Interviewer: A tyrosine stands out among the loops of this site on an acetyl transferase from Helicobacter. Here are the target and the 64-residue minibinder that faces it.

Target: MKSPKQIIIWGGMGQAKVLHQLIRQTNFGQVCAVFDNNPNITPPLQNIPLYYGLDSYKDFIQTTHDKSNYMGIVAVASGHRGKDRIAFLEIFQKDGLHTPNLIHKQATILSPIHHSMQEYGIQILANSMIGVEVQLGKGVIVNSLANIEHECIIGNGVHIAPSATLCGGVKVGDYSFIGANAVVLPHLVIGKNVIVGAGSVVTKNIPDNSIVYGNPARIKPSS

Starting binder: GPSPEEIAEDLKQLQDPEMQEILIDLGKNPDSPPDLVQNVIDWLEEYLPDDPKAKEILDLLRNR

Computed backbone of the complex, before any changes:
């Protein structure tokens, strides 16, 4: 019998706790270490060590045998850190670790994850819905109760926060954050590096590098 | 200038802990997109120049 898959997590904050529970519910593997760049945090997972900094990760990997039995999970969910998620996924892959998708059992998925996407590091959390013909980029987080309607195209490193709704045919550029309980109306294009504030109703296309909020959402500064 | 109602709404948005976390992270990350950082700076300077939280975030963004 082979030993269980070993899991390391980058990110020691609340997302680590969320993903740990998902991993346990799915019997996906055993979390053996957590890494974070913040020296002032408390270890997030009971009886699982927390290591500080990229150097400690490099030391861990250099002393690890059978790296093909290891999976790297990125628990960096803060709204603007999609680029960081992608960077850590790439570090794990370069070091020979698998970077699987994590899908909650209670998510509804009407667009099956294609075989070529198995190492995308996508996180699809509890009671979320992925509609028909949706495309998801690498390192996407579809958070709890988020609703991605049919034919949306979601770029790399996008985070769709809890209870957000993307109506049909919406496109979201790389690294954008759609805030909790926000709604994006049908067929709109959200650019890359956009921050949509929580509770917003987006009624117009949003250019790259924007911050928007409100109902109807307004781009800031609005002059 | 922005109306009193616009300023009040912007203050409400800045009071959101999630928005604060995002803006602080932008200021701490040297790889944050320059155009996004500038748009946030312009927003806070024009709409909320005297708010203590906005001043804290501006310091982070300007000193990246």

What kind of evidence do we have?

Designer: Every structure and outcome here is computed, and none is measured in an assay. Your tyrosine is the target's Y213. Residues we number 78 or higher belong to the target, and lower ones to the binder.

Interviewer: The first design is S32Y+E46L. S32, in a loop, has no stable contact, and E46 in helix 3 grazes P221. Does this variant lose affinity?

Designer: Yes, the predicted loss is large. Y32 lies against H80 and hydrogen-bonds to its backbone, while L46 still grazes P221. But L26 loses H80 and L36 loses N193, so the new ring may displace existing contacts.

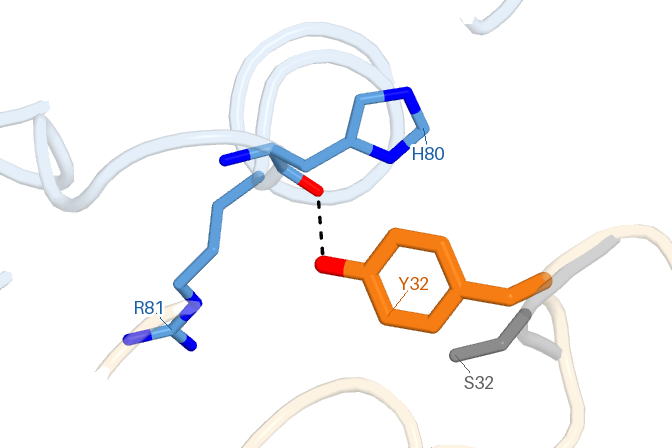
S32Y near the target's H80 and R81, with the old side chain gray, the new one orange and target residues blue. These views use one predicted model apiece and draw its polar contacts as dashes; the text counts only contacts that most of the models share.

Interviewer: Back on the starting design, V40 in helix 3 brushes I211, while Y47 rests on P221 and hydrogen-bonds to S222. Say whether V40F+Y47M hurts or helps.

Designer: It hurts badly in the prediction, which cannot place the binder reliably. Phenylalanine may be too bulky, and methionine lacks the hydrogen-bonding hydroxyl, but either change could be responsible.

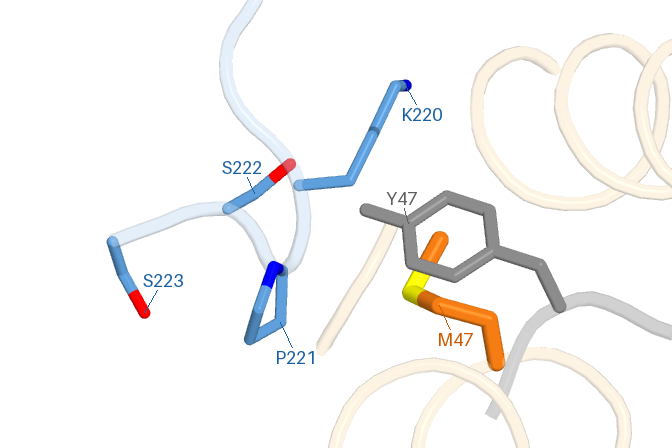
Y47M beside the target's K220, P221, S222 and S223.

Interviewer: L26 in helix 2 leans on H80, and the loop's D31 just reaches K83. Might you tell me if L26I+D31Y makes a weaker binder?

Designer: Yes, it is predicted to be weaker. I26 keeps H80, and Y31 finds no lasting partner. Contacts with I211 shift from M19 to L36 and V40, and D10 loses its hydrogen bond to Y213, suggesting a less favorable seating.

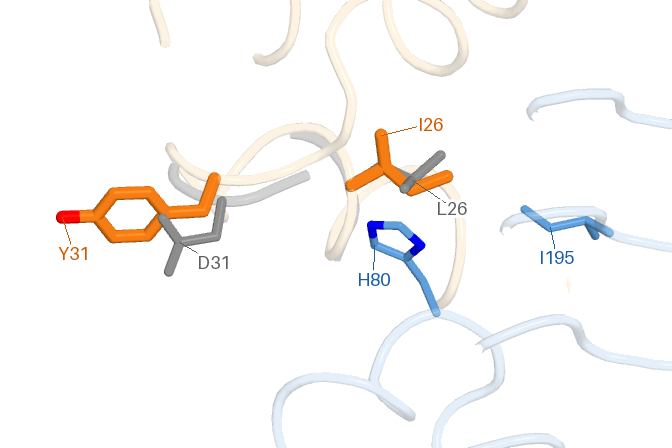
L26I+D31Y, with the target's H80 and I195.

Interviewer: D10, in helix 1, has that bond and a salt bridge with K220. Does D10I+L26N improve binding, or is it a liability?

Designer: It's a large predicted liability, with no trustworthy placement. Isoleucine can make neither polar interaction, and asparagine offers H80 less nonpolar surface, so both are plausible causes.

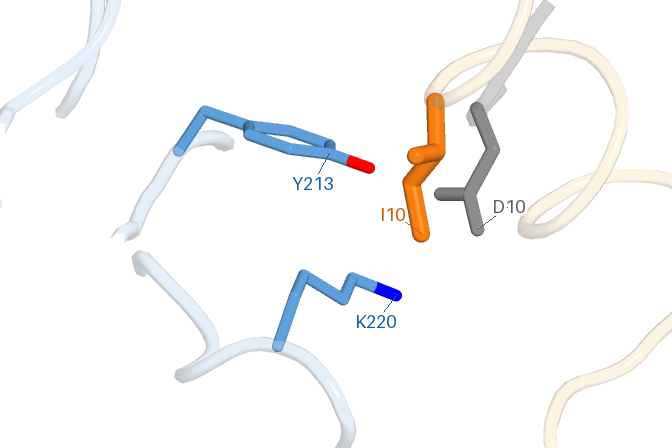
D10I laid onto the earlier design's pose, near the target's Y213 and K220.

Interviewer: I24 in helix 2 has no regular target partner, and V40 only skims I211. Does I24T+V40A make a weaker binder?

Designer: No, predicted binding is about unchanged, so we keep the starting design. T24 stays clear, and A40 still skims I211. L36 gains I211 while D10 and W43 lose interactions with Y213, which may balance out.

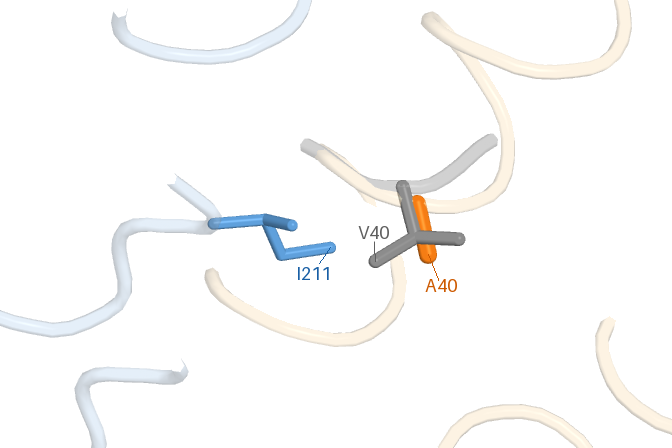
V40A next to the target's I211.

Interviewer: D25 in helix 2 hydrogen-bonds to S78 and touches R81. L36 in helix 3 nestles among N193, I195, N209 and S210. Does D25N+L36E lose affinity?

Designer: Yes, heavily by the prediction, and the arrangement becomes uncertain. Burying a charge against I195 is probably costly, though removing the acid near R81 could also matter.

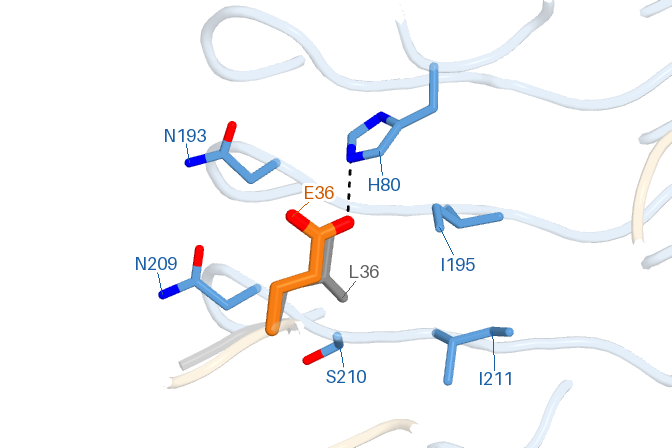
L36E among the target's H80, N193, I195, N209, S210 and I211.

Interviewer: In helix 3, D35 touches N209, while W43 spans I211, Y213 and K220 and hydrogen-bonds to Y213. Say whether D35N+W43F hurts or helps.

Designer: It's predicted to hurt. N35 keeps N209. F43 meets Y213, K220 and P221, but loses I211 and the hydrogen bond. Tryptophan's larger ring may bridge this patch better, though the change isn't isolated.

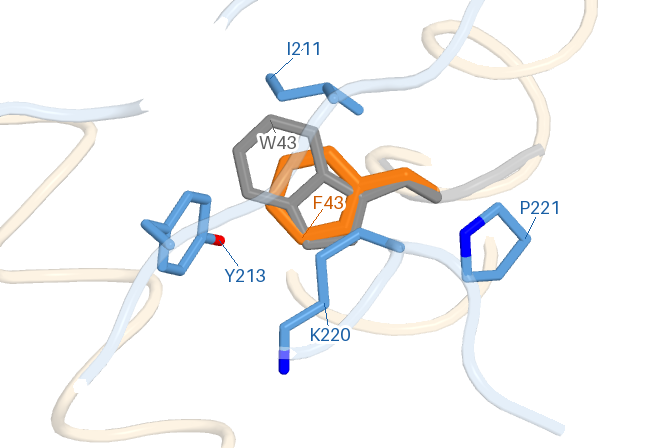
W43F with the target's I211, Y213, K220 and P221.

Interviewer: L23 in helix 2 lightly touches I211, and D42 in helix 3 sits against P221. I wonder whether L23Y+D42Y weakens binding.

Designer: Yes, it is modelled as far weaker, without a dependable bound structure. A tyrosine might crowd the interface or the binder's core, but there are no contacts to check that against.

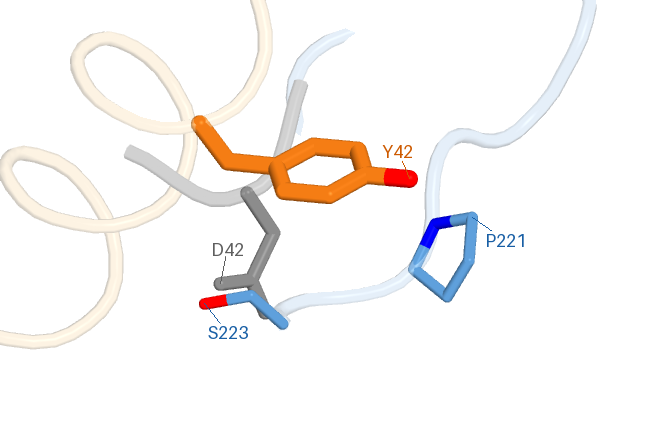
D42Y near the target's P221 and S223.

Interviewer: Next, D35 on N209 and Y47 on P221 and S222 both become glutamate. Does D35E+Y47E improve binding, or is it a liability?

Designer: It improves predicted binding and becomes the running best. E35 adds a hydrogen bond to N209. E47 keeps P221, bonds to the S222 backbone and forms a salt bridge with K220. Longer reach at 35 and a complementary charge at 47 may both contribute.

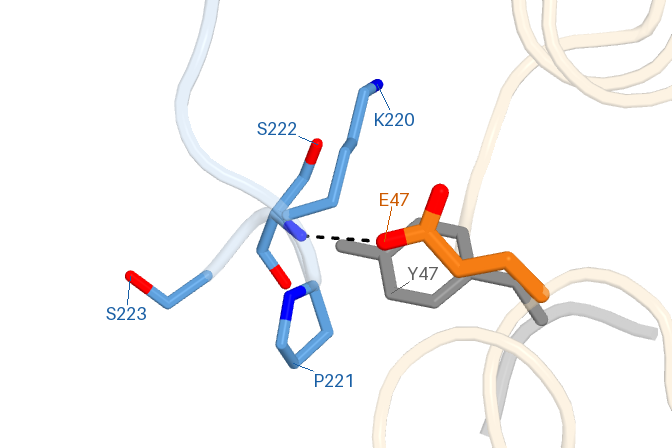
Y47E beside the target's K220, P221, S222 and S223.

Interviewer: In that design's helix 1, K12 has no persistent contact, while Q13 touches G197 and Y213 and bonds to the A198 backbone. Does K12A+Q13A make a weaker binder?

Designer: No, a stronger one by the prediction, and both changes are carried forward. A13 lies against Y213, A12 grazes it, and E9 gains salt bridges with R218 and K220. Small side chains may let the helix settle closer, and dropping a positive charge may help too.

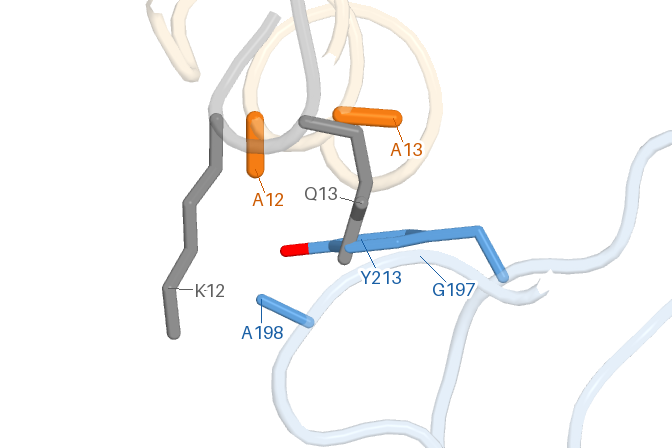
K12A+Q13A, with the target's G197, A198 and Y213.

Interviewer: Besides those bridges, E9 touches Y213 and G214, and L26 still meets H80. Does E9R+L26R lose affinity against the running best?

Designer: Yes, the computed loss is large, and no convincing placement emerges. R9 would probably repel R218 and K220, while R26 brings another positive charge toward H80 and R81.

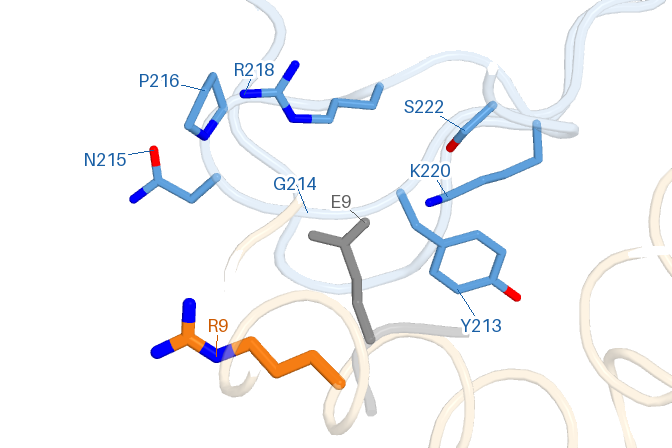
E9R near the target's Y213, G214, R218 and K220.

Interviewer: The loop's N29 brushes D84, and L36 now contacts H80, I195, N209 and I211. Say whether N29D+L36I hurts or helps.

Designer: It hurts predicted binding. D29 hydrogen-bonds to H80 but puts its negative charge near D84. I36 loses H80 and keeps the rest. Repulsion, isoleucine's different branching or both could explain it.

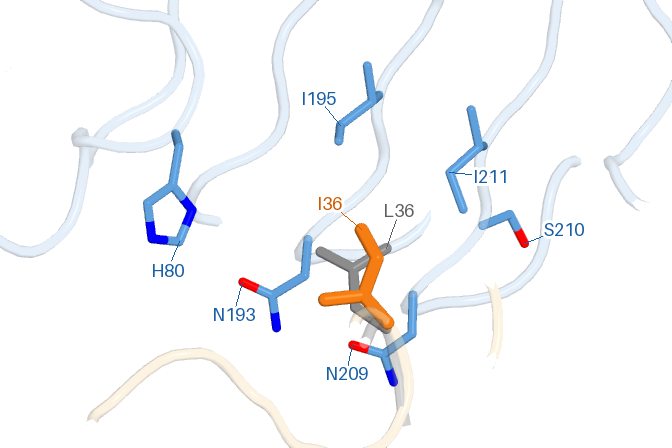
L36I among the target's H80, N193, I195, N209, S210 and I211.

Interviewer: D16, in a loop, just reaches A198, and I22 in helix 2 covers G79, F177 and I195. Could you tell me if D16W+I22Y makes a weaker binder?

Designer: Yes, far weaker in the prediction. W16 rests on A198, and Y22 trades F177 for H80, while L36 loses I195. The added bulk seems to disturb the hydrophobic fit.

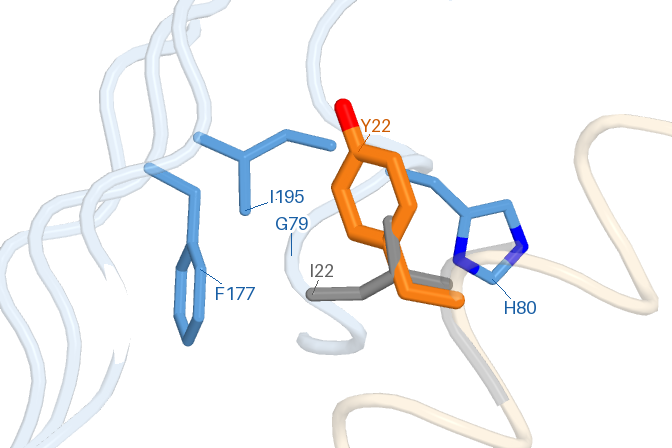
I22Y with the target's G79, H80, F177 and I195.

Interviewer: D10 retains its K220 salt bridge, and L36 its place on I195 and I211. Does D10E+L36S improve binding, or is it a liability?

Designer: It's a severe liability, as modelled. E10 keeps the bridge and adds a hydrogen bond to S222, but S36 only grazes N193 and N209. Lost hydrophobic contact is the likelier cause.

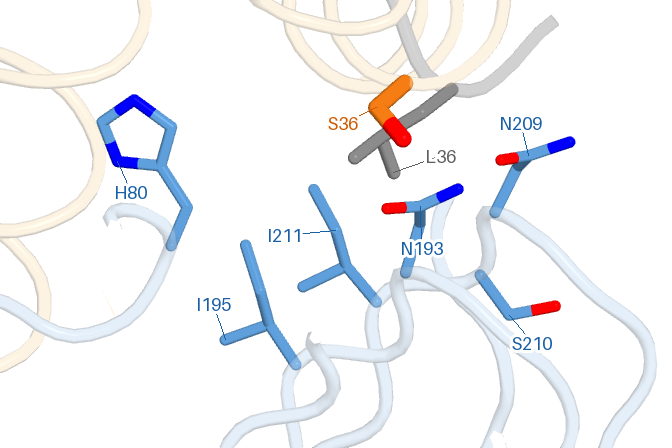
L36S among the target's H80, N193, I195, N209, S210 and I211.

Interviewer: In the running best, D10 pairs with K220 and V40 now sits against I211. Does D10S+V40A make a weaker binder?

Designer: No, it is predicted to be stronger, and both changes stay. S10 hydrogen-bonds to K220, and A40 touches I211 only lightly. Those contacts don't explain the gain. V40A appeared in a neutral pair earlier, but on a different background, so we can't credit serine alone.

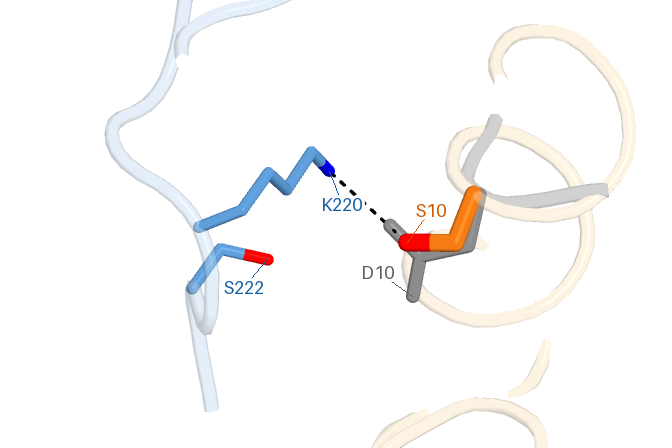
D10S near the target's K220 and S222.

Interviewer: Which design is best overall?

Designer: That one, carrying D10S+K12A+Q13A+D35E+V40A+Y47E. It is predicted to bind far better than the start, with a confidently modelled interface.

Final binder: GPSPEEIAESLAALQDPEMQEILIDLGKNPDSPPELVQNAIDWLEEELPDDPKAKEILDLLRNR

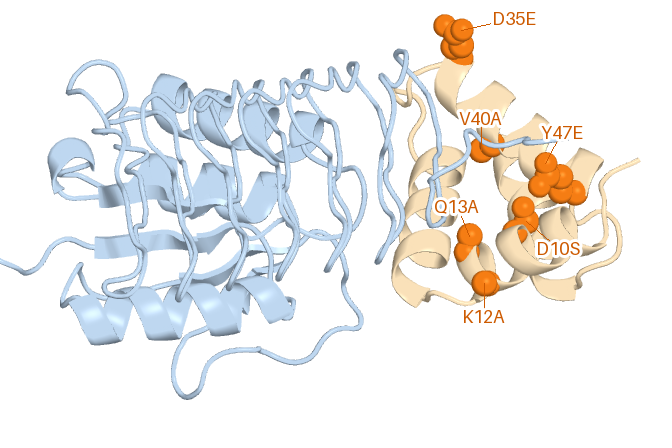
The final complex, with the target pale blue, the binder pale orange and side chains that differ from the start as orange spheres.

Interviewer: What does this target want from a binder?

Designer: The predictions favor a hydrophobic center, with M19, I22, L36 and W43 covering the target's F177, I195 and I211. Beside Y213, they favor small residues at 12 and 13. Around R218, K220 and S222, they favor acids at 9 and 47 and a hydrogen-bonding residue at 10, where serine suffices. E35 and N39 supply hydrogen bonds to N209.

They disfavor designs that replace L36, shrink W43, add bulky aromatics around the center, or put positive charge near R218 and K220 or negative charge near D84. Since every change came in a pair, these preferences remain inferences.